# Fitting a nanobody to an RNase H domain

A phenylalanine projects from a strand of our target, with other hydrophobic side chains beside it and a helix bearing aspartates nearby. The target is an RNase H type-1 domain-containing protein from Companilactobacillus, possibly just one domain of it. Every structure and every verdict on binding here comes from computation, not experiment.

Target sequence: MIKLYTDAGLNSNLNLAATAYVIKYNDQTINRVQPQNPTDNHYLEFLALKLALDELLEHNWNSDILFIHSDSKILTDSIDKKYSKHYQTILDDILKQLTNFPSYFVKHIADKDNRSAHSLVHHELIKLRK

Starting nanobody: QVQLVESGGGSVQAGGSLRLSCAASGSISSIVLLGWFRQAPGKEREGVAALNLDRGSEYYANSVKGRFTVSLDNAKNTVYLQMNSLKPEDTALYYCAAIEKRRTRGGTSNFEIYWGQGTQVTVSA

In silico complex, binder last:
Amino acid sequence: MIKLYTDAGLNSNLNLAATAYVIKYNDQTINRVQPQNPTDNHYLEFLALKLALDELLEHNWNSDILFIHSDSKILTDSIDKKYSKHYQTILDDILKQLTNFPSYFVKHIADKDNRSAHSLVHHELIKLRK
Amino acid sequence: QVQLVESGGGSVQAGGSLRLSCAASGSISSIVLLGWFRQAPGKEREGVAALNLDRGSEYYANSVKGRFTVSLDNAKNTVYLQMNSLKPEDTALYYCAAIEKRRTRGGTSNFEIYWGQGTQVTVSA
């Protein structure tokens, strides 16, 4: 089973943004965090997932069931409905990537249950203040 | 709630066969995936074989393709795993799993995984 955790963060006062994801698969853990152009915080949640799916497909890690966890209700609802009023373009990219998996499931989780991805974003935003 | 009861685990020599059974009961109308996962000591739990009830398709891990077969008896709500040509690396605790797709009260999309207690499969060289 492929376990994926994504998060994003925006500090609009300081004009700083980051995306992060944690992939757990084949007794490996991949942690990624990237500074991003500051933009809509909901868009950044979609971007975090898109980047995670890019890495999974680059590794050819698409032959097992994918379990996606996010604390973004807009992201998880949009994937379930296959519709987003404001984010349909990036959602369509995500849905296309997801067709490469035998099955996938999306779970909305509380912030406290997303600690690994949240900590990566938090640390990156602190680092970027410098 | 979904209850899952596995049976059919045991010890066999390499090249042998076993058949695992999992009887599902409770609120099963929302189940979208029913199948088998395994966990070897010190390893992450991995998917083995499953039925995707939404798409009507079967999933097999690459390591078991051609050796394992998943099937469903709808009348008994029982999923089976036929394991042939067993190898020492198939040694694990095998779990039956059912995945329910839900919406929360706020309309949030979600899933729940129901696990059986597991049945031990041991393959000796």
């Amino acid at each position: 089973m492929i376990k994926l955790y994504t998060d994003a963060g925006l500090n609009s006062n300081l004009n700083l943004a980051a995306t992060a994801y944690v992939i757990k698969y084949n007794d490996q853990t991949i942690n990624r965090v990237q500074p991003q152009n500051p933009t809509d915080n909901h868009y950044l949640e979609f971007l975090a997932l898109k980047l995670a799916l890019d890495e999974l497909l680059e590794h050819n890690w698409n032959s097992d069931i994918l379990f996606i966890h996010s604390d973004s209700k807009i992201l998880t609802d949009s994937i379930d409905k296959k519709y987003s009023k404001h984010y349909q373009t990036i959602l369509d990219d995500i849905l296309k990537q997801l067709t490469n998996f035998p099955s996938y499931f999306v779970k909305h989780i509380a912030d406290k249950d997303n600690r690994s991805a949240h900590s990566l974003v938090h640390h990156e935003l602190i680092k970027l203040r410098k | 709630q979904v209850q899952l009861v596995e049976s059919g685990g045991g010890s066999v020599q390499a090249g042998g066969s076993l058949r695992l059974s999992c009887a599902a009961s409770g609120s099963i109308s929302s189940i979208v995936l029913l199948g088998w996962f395994r966990q070897a000591p010190g390893k992450e739990r991995e998917g083995v074989a499953a039925l995707n009830l939404d798409r009507g398709s079967e999933y097999y891990a690459n390591s078991v393709k051609g050796r394992f077969t998943v099937s469903l008896d709808n009348a008994k709500n029982t999923v089976y795993l036929q394991m042939n040509s067993l190898k020492p690396e198939d040694t694990a605790l095998y779990y039956c799993a059912a995945i329910e797709k839900r919406r929360t009260r706020g309309g949030t999309s979600n899933f729940e995984i129901y696990w059986g207690q597991g049945t031990q499969v041991t393959v000796s060289a």

Numbering runs sequentially along each chain, without an antibody scheme, making that phenylalanine target F105. Each step is compared with the incumbent, the best design so far.

## Step 1

Q: In CDR3, binder S109 hydrogen-bonds to target D80 and, through its backbone, to D77. What does S to T at position 109 do?

A: It gives a predicted loss. Threonine keeps target D80 but drops the D77 bond, while binder F111 loses target F67 and K107. The extra methyl group may nudge this version of the loop out of place.

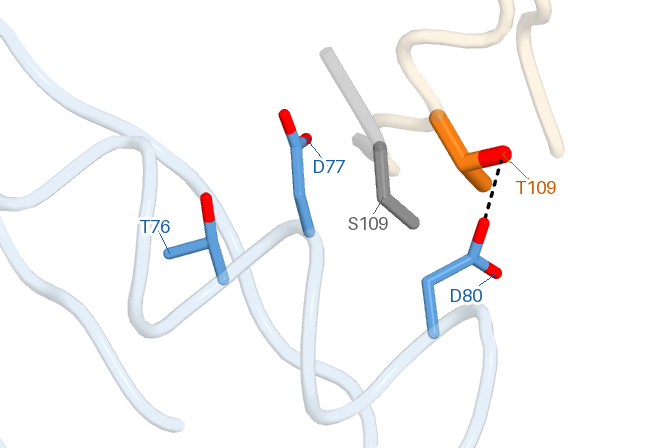
S to T at position 109 near target T76, D77 and D80, with the old side chain gray, the new one orange and target residues blue. Dashes in these pictures mark polar contacts in a single prediction; some don't hold up in repeat predictions, and the text doesn't count them.

## Step 2

Q: In the same loop, T108 rests against target H108, and I113 against target F67. How about T to H at position 108 with I to Y at position 113?

A: The modelled interaction gets weaker. No reliable pose emerges, so crowding by either new ring is only a guess.

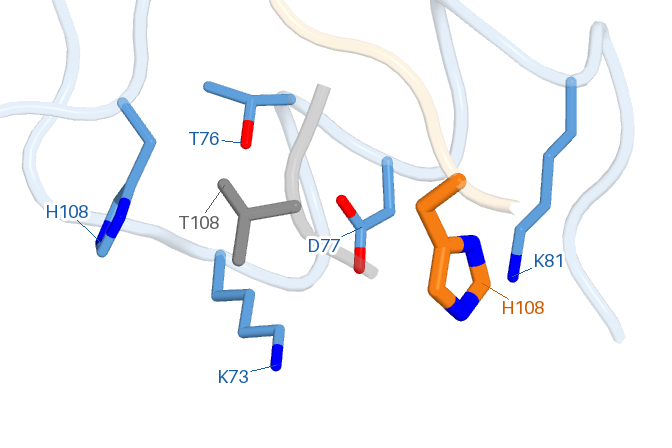
T to H at position 108, overlaid on the incumbent's pose, with target K73, T76, D77, K81 and H108.

## Step 3

Q: CDR1's L33 touches target I65 and F105, and CDR3's I99 touches target F67 and F105. What follows from L to Y at position 33 and I to F at position 99?

A: A large predicted loss follows, and the binder's placement becomes uncertain. Perhaps the space around target F105 cannot accommodate both rings.

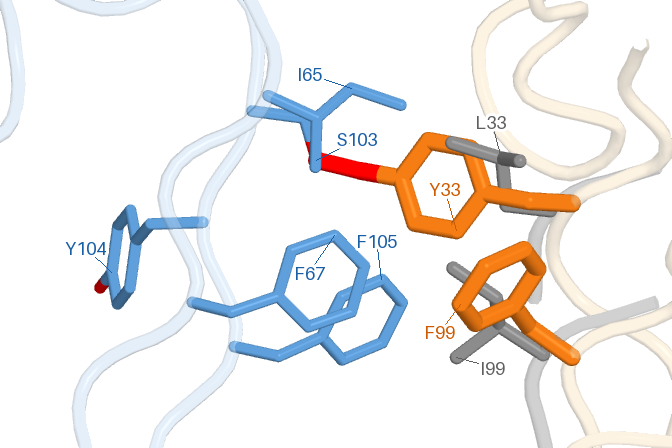
L to Y at position 33 and I to F at position 99, near target I65, F67 and F105.

## Step 4

Q: CDR2's N52 hydrogen-bonds to target S103, while CDR3's F111 lies against target F67, F105, V106 and K107. What of N to H at position 52 with F to R at position 111?

A: This design is far less likely to bind, by the model, and has no dependable pose. Putting a charge on a hydrophobic patch is a plausible cause, though the histidine may contribute.

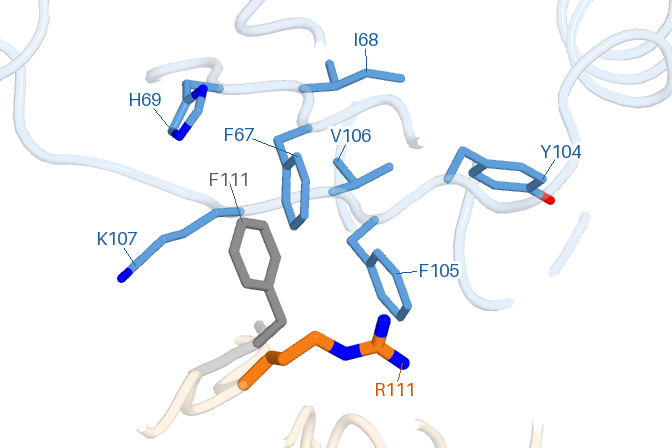
F to R at position 111, overlaid on the incumbent's pose, near target F67, F105, V106 and K107.

## Step 5

Q: Binder I99 touches target F67 and F105, and the backbone of CDR3's G106 hydrogen-bonds to target K73. What happens with I to V at position 99 and G to R at position 106?

A: The prediction is essentially unchanged, so the start remains the incumbent. Valine reaches both phenylalanines, arginine only grazes target K73, and binder F111 picks up target H69. Small effects may cancel.

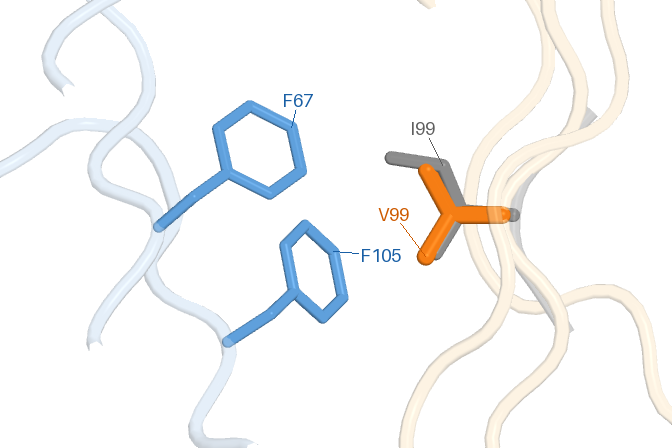
I to V at position 99, beside target F67 and F105.

## Step 6

Q: CDR3's K101 forms a salt bridge with target D80, and binder T108 touches target H108. How do K to R at position 101 and T to L at position 108 fare?

A: They bring a predicted gain, and both enter the new incumbent. Arginine trades the salt bridge for a hydrogen bond to target Y104's backbone and contact with F105. Leucine spans target K73 and H108. Binder R103 gains a salt bridge to target D77, while binder E112 loses its bridge to target K107. Broader packing may explain the gain, but neither substitution can claim it alone.

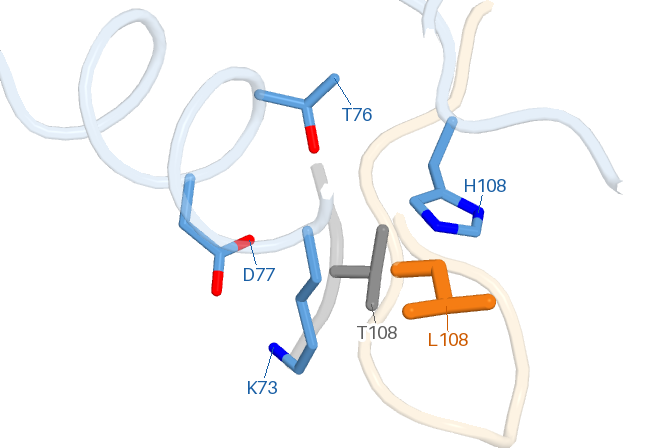
T to L at position 108, with target K73, T76, D77 and H108.

## Step 7

Q: Binder L33 touches target I65 and F105. Binder S109 now hydrogen-bonds to target D80 and the backbones of T76 and H108. What about L to R at position 33 with S to T at position 109?

A: The pair is expected to hurt badly. No trustworthy pose results. Burying arginine among hydrophobic residues could be costly, although this step cannot separate the substitutions.

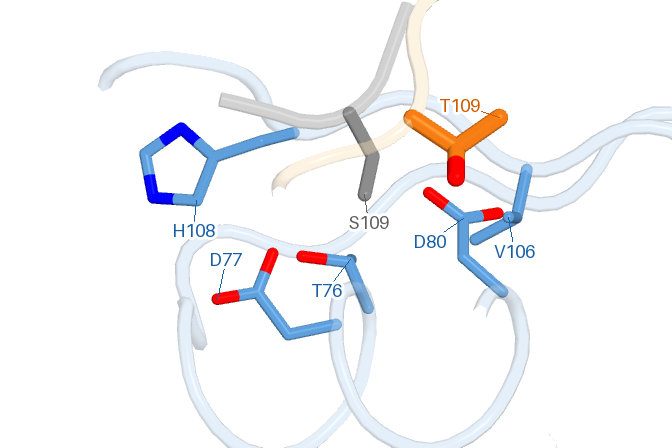
S to T at position 109, overlaid on the incumbent's pose, with target T76, D77, D80, V106 and H108.

## Step 8

Q: Binder I99 and F111 both meet target F67 and F105. Where do I to V at position 99 and F to G at position 111 lead?

A: The modelled interaction gets much weaker, and the pose is unresolved. Valine appears tolerated in step 5, so suspicion falls on glycine, which removes the ring and may loosen the loop.

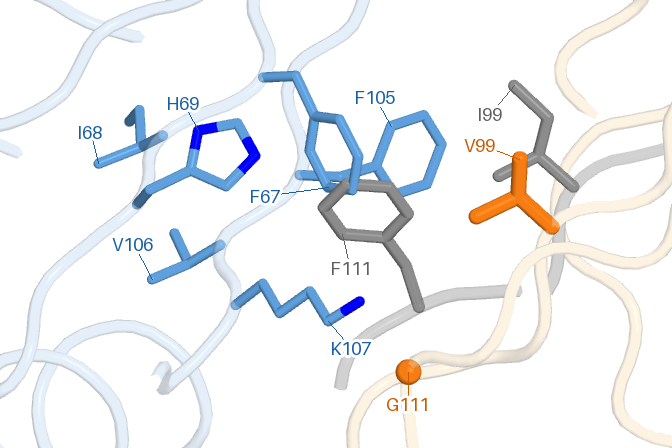
F to G at position 111 and I to V at position 99, near target F67, F105, V106 and K107.

## Step 9

Q: Binder S109 sits by target T76, D80 and H108, and binder F111 covers target F67, F105, V106 and K107. What comes of S to R at position 109 with F to W at position 111?

A: This is expected to be a much weaker binder. Arginine merely brushes target K107, tryptophan retains only F105 and V106, and binder R101 lets go of target Y104 and F105. Either newcomer may be too bulky.

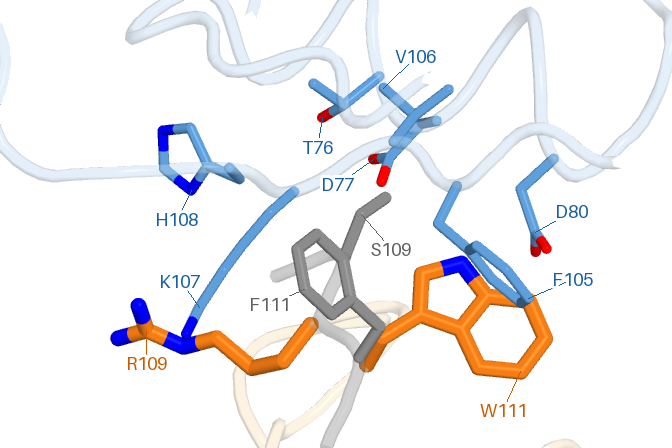
S to R at position 109 and F to W at position 111, near target T76, D80, F105, V106 and K107.

## Step 10

Q: Binder S109 still hydrogen-bonds to target T76, D80 and H108. What does S to T at position 109 do alone in this incumbent?

A: It produces a large predicted gain and is carried forward. Threonine nestles against target T76, D80 and V106, hydrogen-bonds to D77 and keeps the backbone pairing with H108. The same substitution is a predicted loss in step 1, so binder R101, L108 or both probably seat the loop where the methyl group fits.

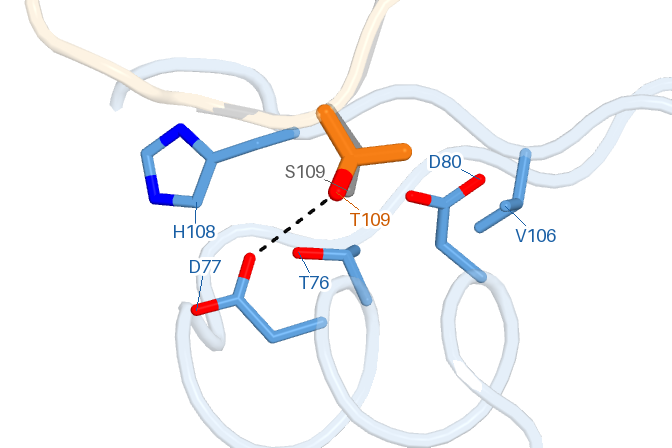
S to T at position 109, with target T76, D77, D80, V106 and H108.

## Step 11

Q: CDR3's E100 has no lasting contact with the target. What is the effect of E to I at position 100?

A: The model makes binding far less likely. Isoleucine does not engage the target either, though binder N52 and R55 lose bonds to the backbones of target P102 and F101, respectively. The contacts offer no direct explanation; glutamate may support the loop's shape.

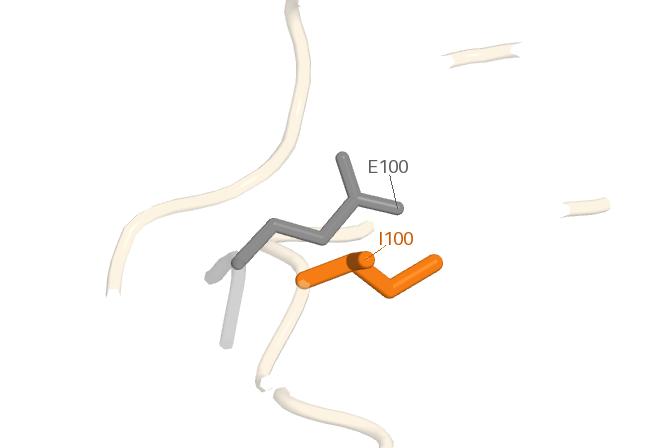
E to I at position 100, with no target residue near enough to draw.

## Step 12

Q: CDR2's G56 makes no consistent target contact. How does G to D at position 56 turn out?

A: It is a large predicted loss. Aspartate finds no target partner, while binder R101 loses its bond to target Y104 and binder R103 its bridge to target D77. The cause seems indirect, perhaps a backbone turn that favors glycine.

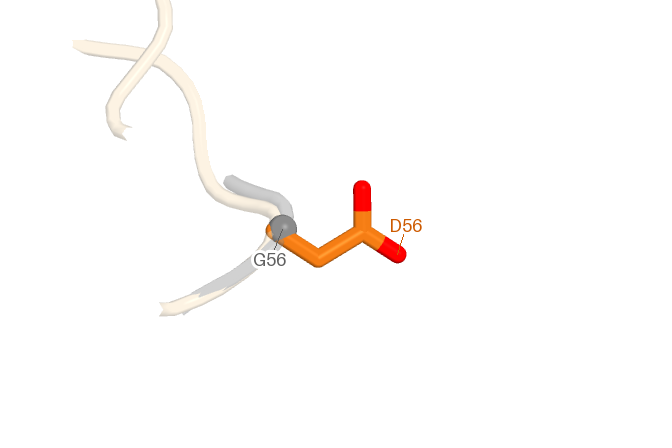
G to D at position 56, with the incumbent overlaid on the new pose and no target residue close enough to show.

## Step 13

Q: CDR2's Y59 hydrogen-bonds to target S63 and D64 and leans on I65 and P102. CDR3's R103 forms salt bridges with target D77 and D80. What about Y to V at position 59 with R to L at position 103?

A: Together they are expected to hurt greatly. Valine reaches only target P102, and leucine has no stable partner. Both remove polar interactions, so either could be responsible.

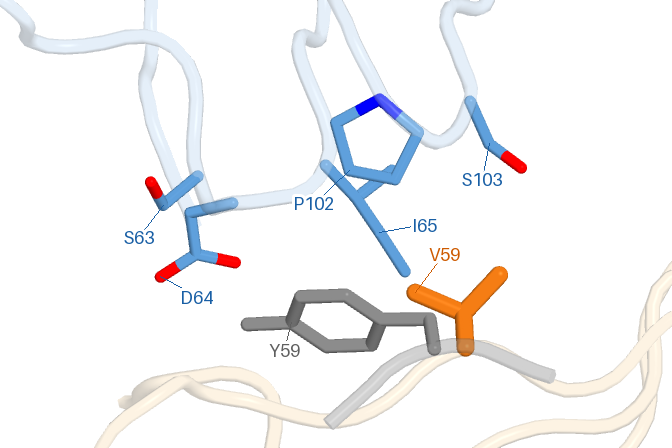
Y to V at position 59, with target S63, D64, I65, P102 and S103.

## Step 14

Q: Binder L33 lies against target I65 and F105. What happens with L to P at position 33?

A: The modelled interaction becomes far weaker. The pose shifts, proline makes no persistent contact, and binder V32 also loses target F105. Proline probably lacks leucine's reach and may distort the backbone.

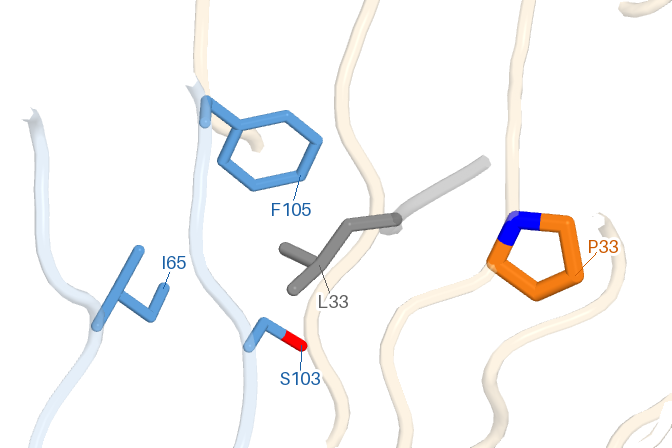
L to P at position 33, with target I65, S103 and F105.

## Step 15

Q: CDR2's R55 hydrogen-bonds to the backbones of target F101 and P102, while binder G56 has no regular partner. How do R to E at position 55 and G to D at position 56 fare?

A: The result is expected to be a far weaker binder. It adopts a different pose, with glutamate forming a salt bridge to target K3. Glutamate cannot replace arginine as a hydrogen-bond donor, but step 12 suggests the aspartate alone could explain the loss.

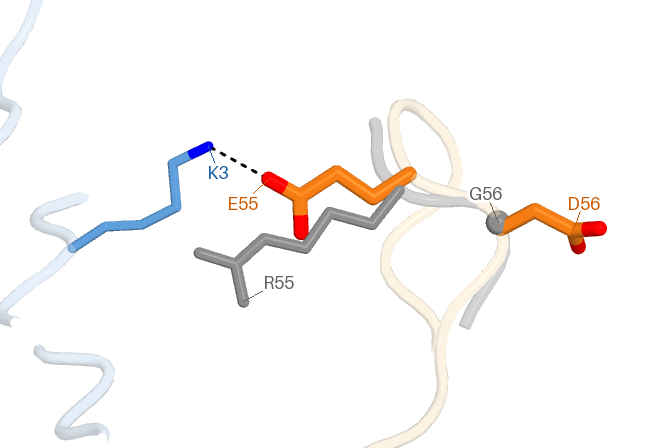
R to E at position 55 and G to D at position 56, with target K3 and the incumbent overlaid on the new pose.

## What this target wants

The best design comes from step 10 and is expected to be a far stronger binder than the start, with a confidently modelled interface. It carries K to R at position 101, T to L at position 108 and S to T at position 109.

Final nanobody: QVQLVESGGGSVQAGGSLRLSCAASGSISSIVLLGWFRQAPGKEREGVAALNLDRGSEYYANSVKGRFTVSLDNAKNTVYLQMNSLKPEDTALYYCAAIERRRTRGGLTNFEIYWGQGTQVTVSA

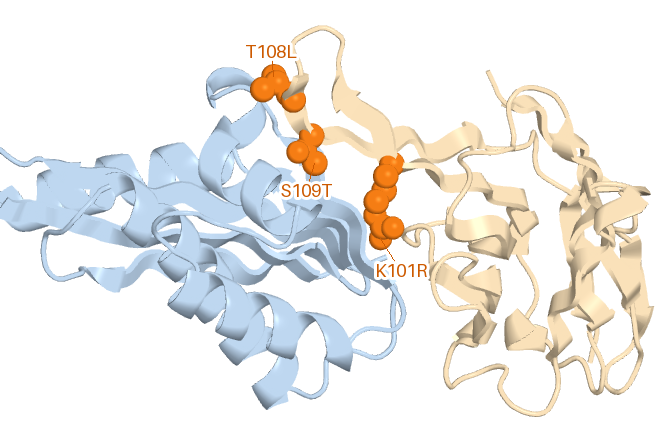
The final complex, with the target pale blue, the binder pale orange and side chains changed from the start as orange spheres.

The predictions favor hydrophobic cover for target I65, F67 and F105: leucine at binder position 33, isoleucine or perhaps valine at 99, and phenylalanine at 111, flanked by V32 and I113. They favor binder R101 and L108 together and, in that setting, a small, hydroxyl-bearing threonine at 109 against the target helix. The preferred design also keeps positive binder R103 opposite target D77 and D80, and hydrogen-bond donors R55 and Y59 against the target's loops.

The predictions disfavor designs that put charge or extra bulk on the hydrophobic patch, remove the ring at binder position 111, or place proline at 33. They also favor keeping binder E100 and G56, although neither steadily touches the target.